How do you grip a small protein whose surface mixes greasy side chains with negative charge? Nonpolar groups favor being covered, while carboxylates need water or a polar partner, and a binder has to accommodate both within a small area. That is the problem posed by this site on acyl carrier protein from Bacillota.

Target sequence: MFEKVRDMLAKQLNLSADQIKPESDVVKDLGADSLDVVELLISLEDDYGISIPEDDIVNVKTVQDIVDMIEKLNK

The starting design is an 87-residue minibinder with two helices.

Starting sequence: SNGEEEAIRDRARRLLAAPIFRIVRRAVRRRARRALRAARDEEGPLDEAQVRRIRERTRRETVRDFRENNEEEFRELYERLKRELRQ

In silico complex, binder last:
Amino acid sequence: MFEKVRDMLAKQLNLSADQIKPESDVVKDLGADSLDVVELLISLEDDYGISIPEDDIVNVKTVQDIVDMIEKLNK
Amino acid sequence: SNGEEEAIRDRARRLLAAPIFRIVRRAVRRRARRALRAARDEEGPLDEAQVRRIRERTRRETVRDFRENNEEEFRELYERLKRELRQ
Repeated sequence: MFEKVRDMLAKQLNLSADQIKPESDVVKDLGADSLDVVELLISLEDDYGISIPEDDIVNVKTVQDIVDMIEKLNK
Repeated sequence: SNGEEEAIRDRARRLLAAPIFRIVRRAVRRRARRALRAARDEEGPLDEAQVRRIRERTRRETVRDFRENNEEEFRELYERLKRELRQ
């Protein structure tokens, strides 16, 4: 799961995958804005056939937070 | 106080993602349904790659439109969230 999210972020933000770690803060470290995060989450919904609750989004900081959220919902 | 204000700004930016997600996801889903229907009407049944391409294009275009056209609305939400956090 981490590798999938990493590769999507790298493509979307024009970063090297090597720049992205599980502990990377998506906003502060990787430079994403709110629309970048939203676009990523919508693409993950489409790829995995899940529906992310709006309330789950407010606590996302790191790439690992996104991975944990998707893994919980994809069960 | 500068540290406190920066923490408020950071929290407001993160909270802003939730209402933006609701608004943008609704528009992406609506536009994707319309684009897929139009493509099926014109070309008949679509394979998985065609559906995926249409969804990806629609998502990218919708996000771009929001970035270009809804900045003031999102700024107003941001300022409201900051006020709530200061209480």

All structures and outcomes here are computed predictions, with nothing measured in the lab. Each candidate makes one or two edits to the binder and is compared with the best design so far, called the reference.

## Candidate 1: position 9

How does Arg9→Glu look for binding?

Result: Unremarkable, with predicted binding essentially unchanged. Neither side chain makes steady contact with the target from this spot on the first helix, which probably explains why even a charge reversal goes unnoticed. The starting design remains the reference.

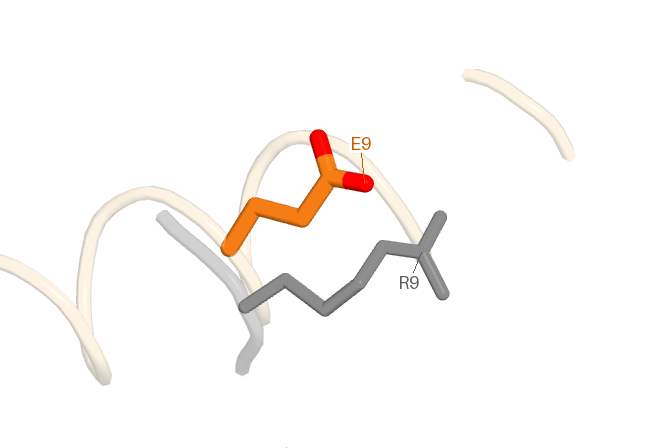
Arg9→Glu, with no target residue near enough to draw; close-ups show the old side chain in gray, the new in orange and target residues in blue. In every panel, a dashed line is a polar contact in that particular model; only those that persist from model to model count as bonds in the text.

## Candidate 2: position 25

Weaker or stronger: the binder with Arg25→Ile?

Result: Much weaker, in the prediction. Arg25, on the first helix, packs against the target's Ile42 and Glu45, forms a salt bridge with Glu45 and hydrogen-bonds to the backbone of Ile52. Isoleucine touches the target's Ile42 and Ile57 but can make neither polar bond, and the binder's Phe21 loses some packing too. This spot seems to need arginine's long stem and charged tip. The edit is dropped.

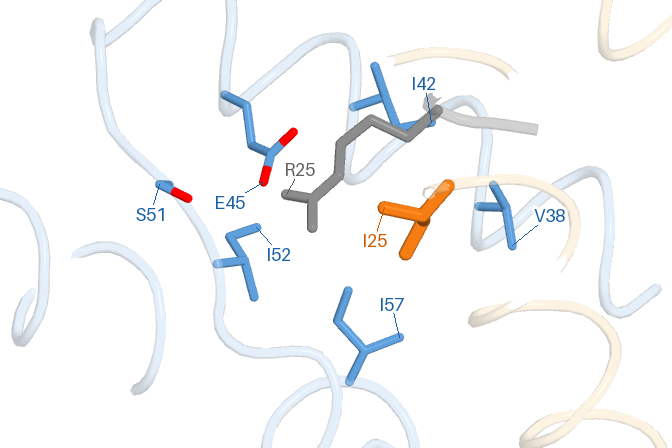
Arg25→Ile beside the target's Val38, Ile42, Glu45, Ser51, Ile52 and Ile57.

## Candidate 3: positions 66 and 74

Can Phe66→Trp with Phe74→Tyr be regarded as beneficial for engaging the target?

Result: No, the pair is predicted to be detrimental. Both phenylalanines sit on the second helix and rest against the target's Leu35. Trp66 keeps that contact, while Tyr74 leaves it and only grazes the target's Ser34. Larger, more polar rings may fit poorly here, but neither edit can be blamed individually. Both are discarded.

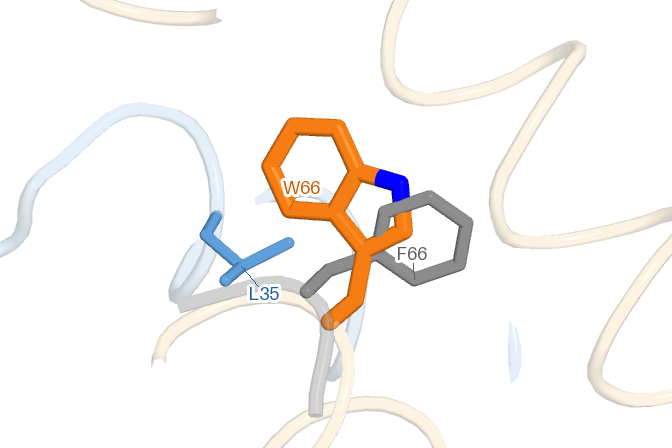
Phe66→Trp beside the target's Leu35.

## Candidate 4: position 10

What would you expect Asp10→Asn to do to binding strength, if anything?

Result: Probably nothing, according to the prediction. In this reference, the binder's Asp10 only brushes the target's Lys28, and neutral asparagine has no steady partner. Removing the charge apparently costs little while it is so loosely engaged. Asp10 stays.

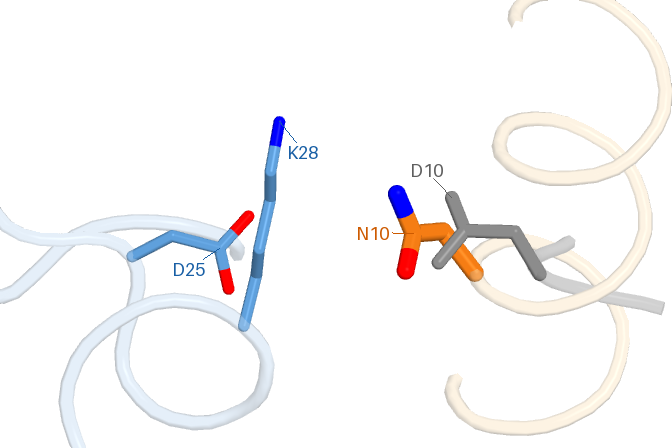
Asp10→Asn near the target's Asp25 and Lys28.

## Candidate 5: position 52

Does Arg52→Lys strengthen binding to the target?

Result: No, modelled binding stays about the same. The edit preserves the positive charge at a second-helix position with no lasting target contact before or after. The reference is unchanged.

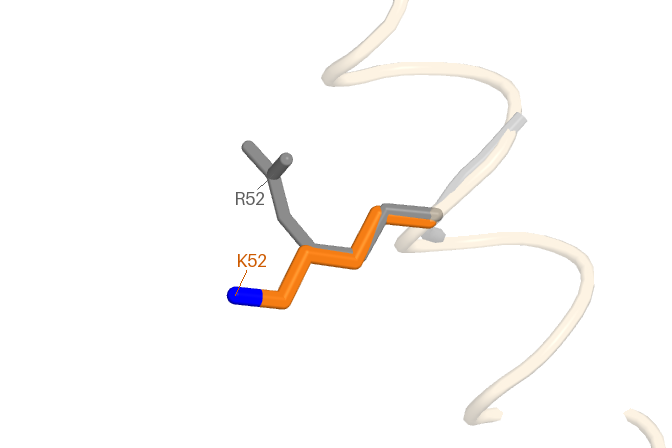
Arg52→Lys, with no target residue close enough to draw.

## Candidate 6: position 66

How does Phe66→Val look for binding?

Result: Promising, as predicted binding improves. Valine still packs against the target's Leu35, although the binder's Phe74 no longer does. The gains appear on the first helix: Glu6 forms a salt bridge with the target's Lys28, Arg13 packs against its Val27, and Arg14 hydrogen-bonds to the backbone of its Val58. A smaller side chain may let the whole binder settle differently. This candidate becomes the reference.

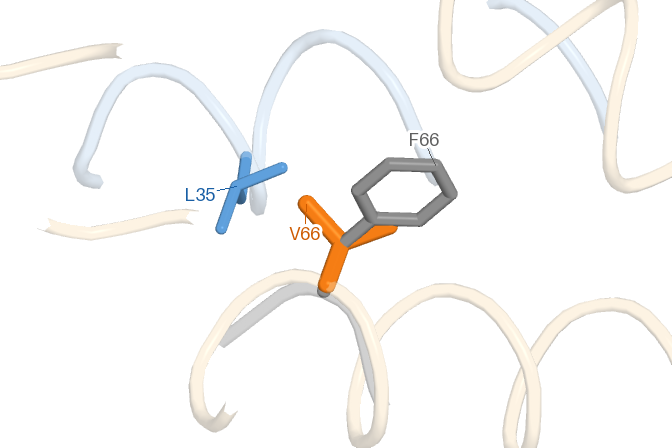
Phe66→Val beside the target's Leu35.

## Candidate 7: position 20

Weaker or stronger: the binder with Ile20→Leu?

Result: Weaker, as modelled. Leucine retains isoleucine's contacts with the target's Leu35 and Val38 and adds Ser34. Nearby on the first helix, however, Arg14 and Leu15 lose their hold on the target's Val58. The two isomers are equally large, so the position of the branch may affect how the helix sits. Ile20 stays.

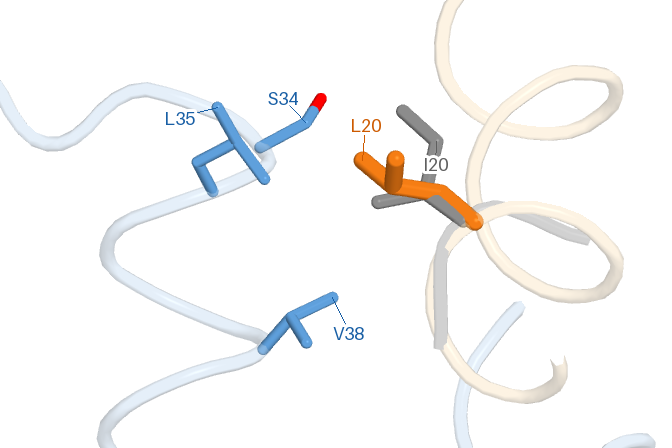
Ile20→Leu against the target's Ser34, Leu35 and Val38.

## Candidate 8: position 21

Can Phe21→Ala be regarded as beneficial for engaging the target?

Result: No, it is predicted to be highly detrimental. The phenyl ring reaches from the first helix into a largely nonpolar patch formed by the target's Val38, Leu41, Ile42, Ile52, Glu54 and Ile57. Alanine touches only Val38 and Ile57, presumably leaving a gap at the heart of the interface. The edit is dropped.

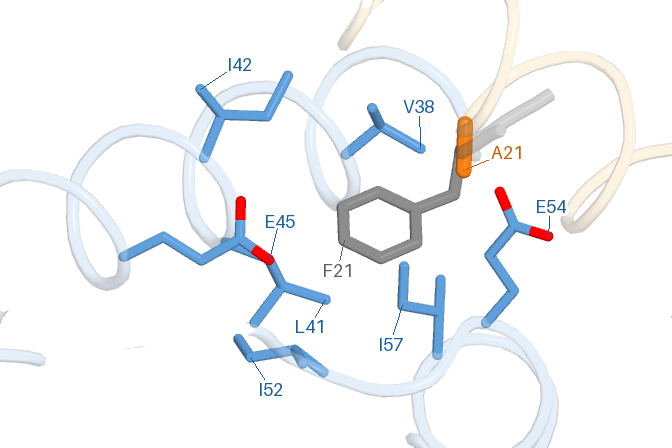
Phe21→Ala among the target's Val38, Leu41, Ile42, Glu45, Ile52, Glu54 and Ile57.

## Candidate 9: position 67

What would you expect Arg67→Lys to do to binding strength?

Result: Probably weaken it, the prediction says. Like arginine, lysine on this second-helix site pairs with the target's Asp33 and Asp36 and packs against its Leu35, so the local contacts don't explain the decline. Elsewhere, the binder's Arg14, Leu15 and Ile20 each lose a contact. Arginine's broad, flat tip may fix the binding geometry better than lysine's compact one. Arg67 stays.

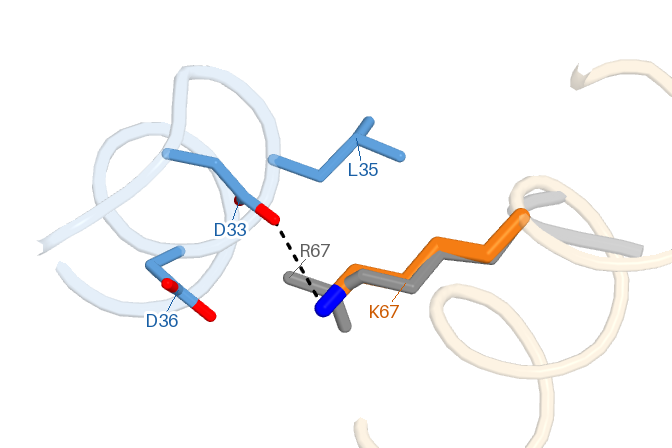
Arg67→Lys with the target's Asp33, Leu35 and Asp36.

## Candidate 10: positions 6 and 10

Does Glu6→Ala together with Asp10→Ser strengthen binding?

Result: No, predicted binding gets far weaker. The binder's Glu6 forms a salt bridge with the target's Lys28, which Asp10 also brushes. Neither replacement makes steady contact, and the binder's Arg14 and Leu15 lose contacts with the target's Val58. Some negative charge near the start of the first helix appears valuable, though the two edits' shares cannot be separated. Neither is kept.

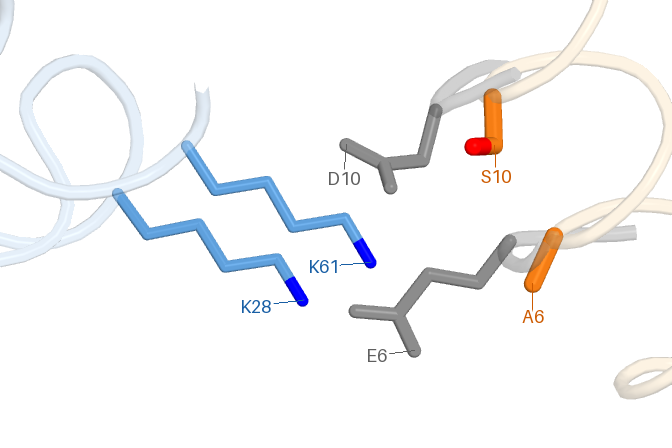
Glu6→Ala and Asp10→Ser near the target's Lys28 and Lys61.

## Candidate 11: position 67

How does Arg67→Tyr look for binding?

Result: Poor, as computed binding deteriorates. Tyrosine still packs against the target's Leu35 but cannot form salt bridges with its Asp33 and Asp36. Contacts along the binder's first helix also reshuffle. Together with the lysine candidate, this suggests that the site prefers arginine's particular combination of charge and shape. The reference holds.

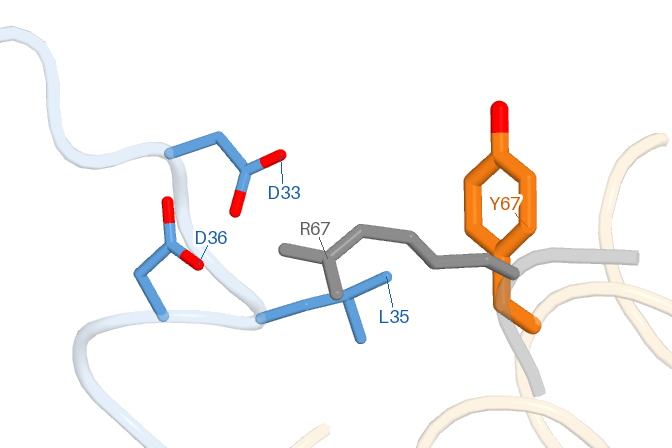
Arg67→Tyr with the target's Asp33, Leu35 and Asp36.

## Candidate 12: position 21

Weaker or stronger: the binder with Phe21→Ile?

Result: Far weaker, by prediction. Isoleucine touches the target's Val38, Ile57 and Val58, but misses Leu41, Ile42, Ile52 and Glu54. The binder's Glu6 also loses its salt bridge. Since alanine fares badly too, nonpolar character alone seems insufficient, and the patch probably needs the reach of a ring. Phe21 stays.

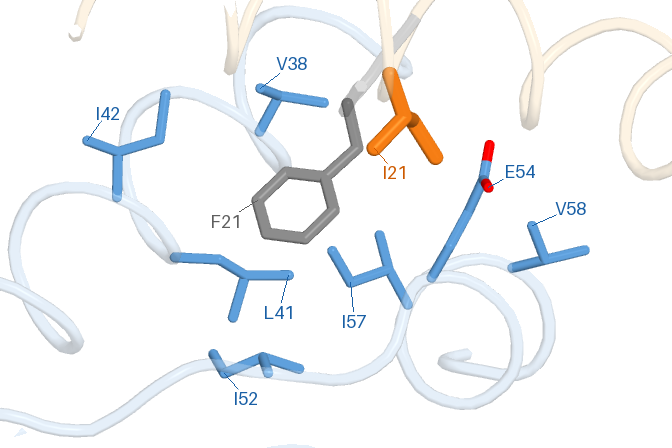
Phe21→Ile among the target's Val38, Leu41, Ile42, Ile52, Glu54, Ile57 and Val58.

## Candidate 13: position 19

Can Pro19→Ile be regarded as beneficial for engaging the target?

Result: Yes, it is predicted to be beneficial. Neither residue contacts the target steadily, so any effect is likely indirect. Proline lacks the backbone NH used in helical hydrogen bonding, and replacing it may steady the first helix right beside Ile20 and Phe21. The binder's Val63 gains contact with the target's Leu35, while Leu15 slips off its Val58. This is the new reference.

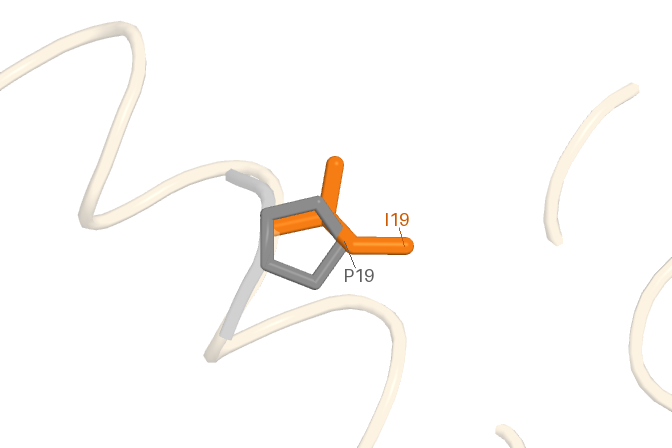
Pro19→Ile, with no target residue within drawing range.

## Candidate 14: positions 17 and 32

What would you expect Ala17→Val with Ala32→Asn to do to binding strength?

Result: Probably strengthen it, going by the prediction. On the first helix, Ala17 barely reaches the target, whereas valine packs against its Ser34, Val37 and Ile57. Position 32 has no steady contact either way. The binder's Arg25 gains a hydrogen bond to the target's Ser51, though Arg29 loses its salt bridge to Glu45. Filling space at position 17 is a plausible cause, but neither edit is tested alone. Both enter the reference.

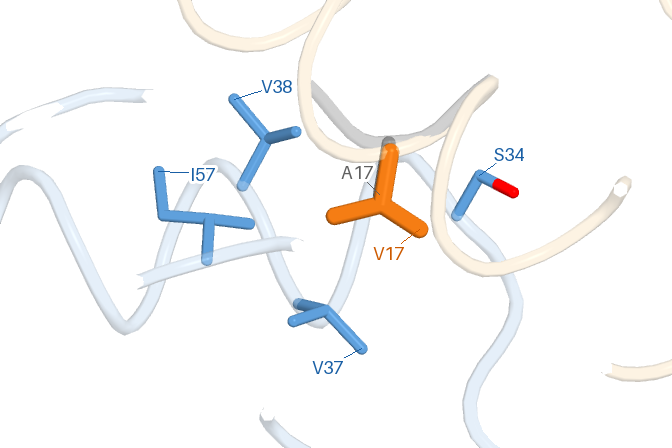
Ala17→Val against the target's Ser34, Val37, Val38 and Ile57.

## Candidate 15: position 76

Does Glu76→Ala strengthen binding to the target?

Result: No, predicted binding hardly moves. This position, late in the second helix, has no steady target partner with either side chain. The edit is not carried forward.

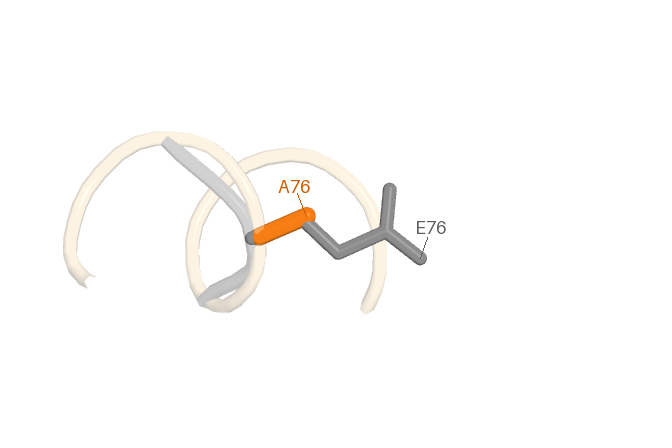
Glu76→Ala, with no target residue near enough to show.

## Candidate 16: position 15

How does Leu15→Tyr look for binding?

Result: Unremarkable, with modelled binding about level. The binder's Leu15 now only skims the target's Val58, and the larger tyrosine packs against it. An extra contact at what appears to be the rim of the interface evidently adds little. Leu15 stays.

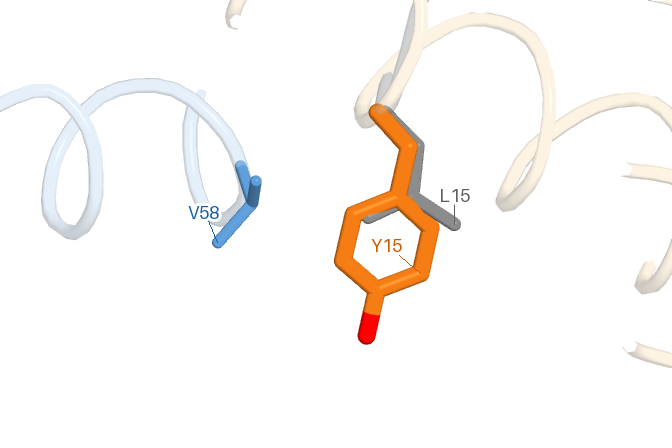
Leu15→Tyr beside the target's Val58.

## Candidate 17: positions 17 and 22

Weaker or stronger: the binder with Val17→Ile and Arg22→Lys?

Result: Neither, in the prediction. Isoleucine meets the same target residues as valine: Ser34, Val37 and Ile57. Lys22 keeps arginine's packing against the target's Glu54 but loses the salt bridge, and the binder's Asp10 loses one with the target's Lys61. Those bridges may be dispensable, unless the edits offset each other. The reference is unchanged.

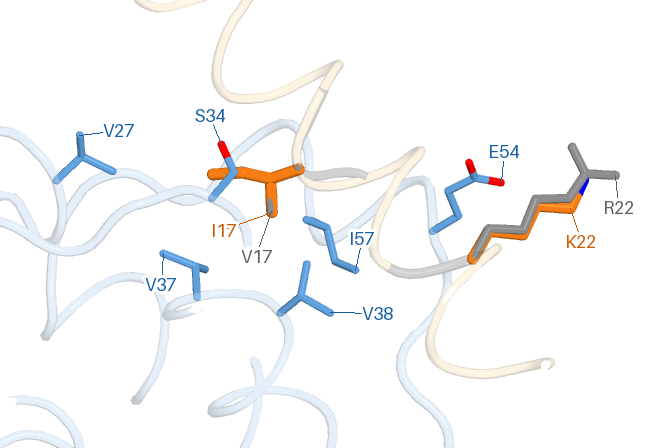
Val17→Ile and Arg22→Lys with the target's Val27, Ser34, Val37, Val38, Glu54 and Ile57.

## Candidate 18: positions 14 and 59

Can Arg14→Lys with Arg59→Leu be regarded as beneficial for engaging the target?

Result: No, the pair is predicted to be inconsequential. Lys14 still packs against the target's Val58 but gives up the backbone hydrogen bond and the contact with Lys61. On the second helix, Leu59 preserves packing against the target's Glu39, Ile42 and Ser43 without the salt bridge to Asp46. Packing may matter more than polar bonds at these positions. Neither edit is kept.

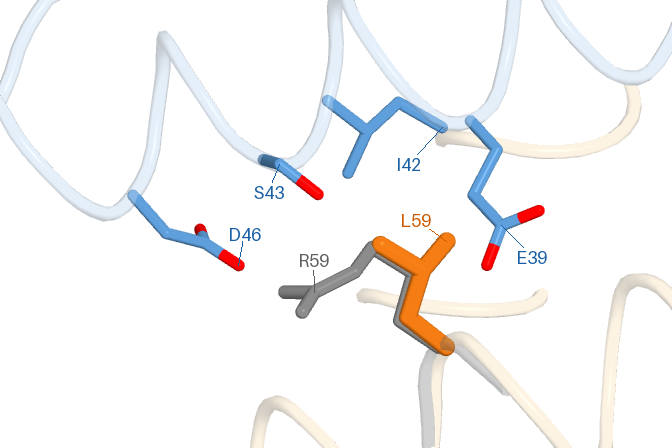
Arg59→Leu against the target's Glu39, Ile42, Ser43 and Asp46.

## Candidate 19: position 10

What would you expect Asp10→Trp to do to binding strength?

Result: Probably weaken it, as computed. In this reference, the binder's Asp10 forms salt bridges with the target's Lys28 and Lys61. Tryptophan merely packs against Lys61, and the binder's Arg13 and Arg14 change partners. Asparagine is tolerated in the starting design, where those bridges are absent, so the cost here may come from losing an engaged charge, from added bulk, or both. Asp10 stays.

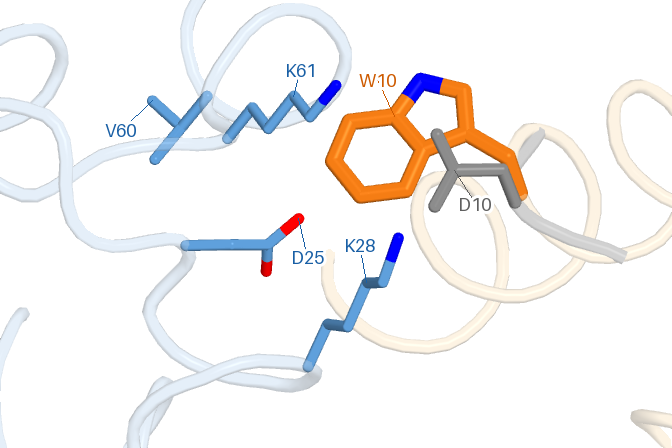
Asp10→Trp near the target's Asp25, Lys28, Val60 and Lys61.

## What this target wants

The best design overall is candidate 14, which carries Ala17→Val, Pro19→Ile, Ala32→Asn and Phe66→Val. It is predicted to bind far better than the starting design, with a confidently modelled interface.

Final sequence: SNGEEEAIRDRARRLLVAIIFRIVRRAVRRRNRRALRAARDEEGPLDEAQVRRIRERTRRETVRDVRENNEEEFRELYERLKRELRQ

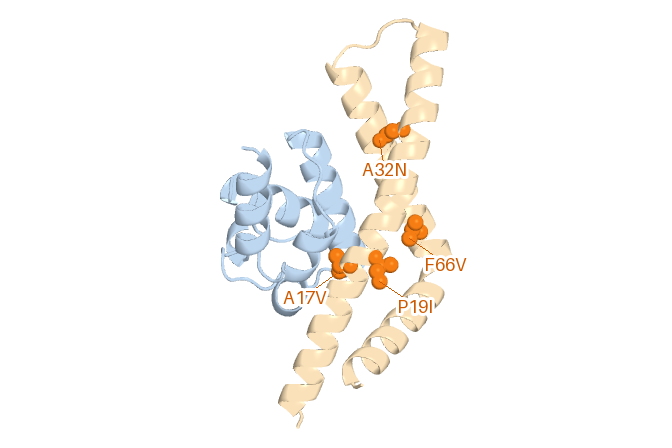
The final complex, with the target in pale blue, the binder in pale orange and side chains that differ from the start as orange spheres.

The predictions favor a closely fitted nonpolar center. On the binder, that means phenylalanine at 21 over the target's Val38, Leu41, Ile42 and Ile57, isoleucine at 20, and compact valine at 66 against the target's Leu35. Valine or isoleucine appears to suit position 17, though each is tested only alongside another edit.

Around that center, they favor matched charges: the binder's Arg25 facing the target's Glu45, its Arg67 facing Asp33 and Asp36, and its acidic residues at 6 and 10 facing Lys28 and Lys61. Positions 14, 15, 22 and 59 look more forgiving, and the edits at 9, 52 and 76 make little predicted difference.

The predictions argue against proline at 19, a smaller side chain at 21, tryptophan at 10, and removing the charge at 25, at 67, or at 6 and 10 together. Even conservative swaps deserve caution, since leucine at 20 and lysine at 67 keep their local contacts and still lower predicted binding.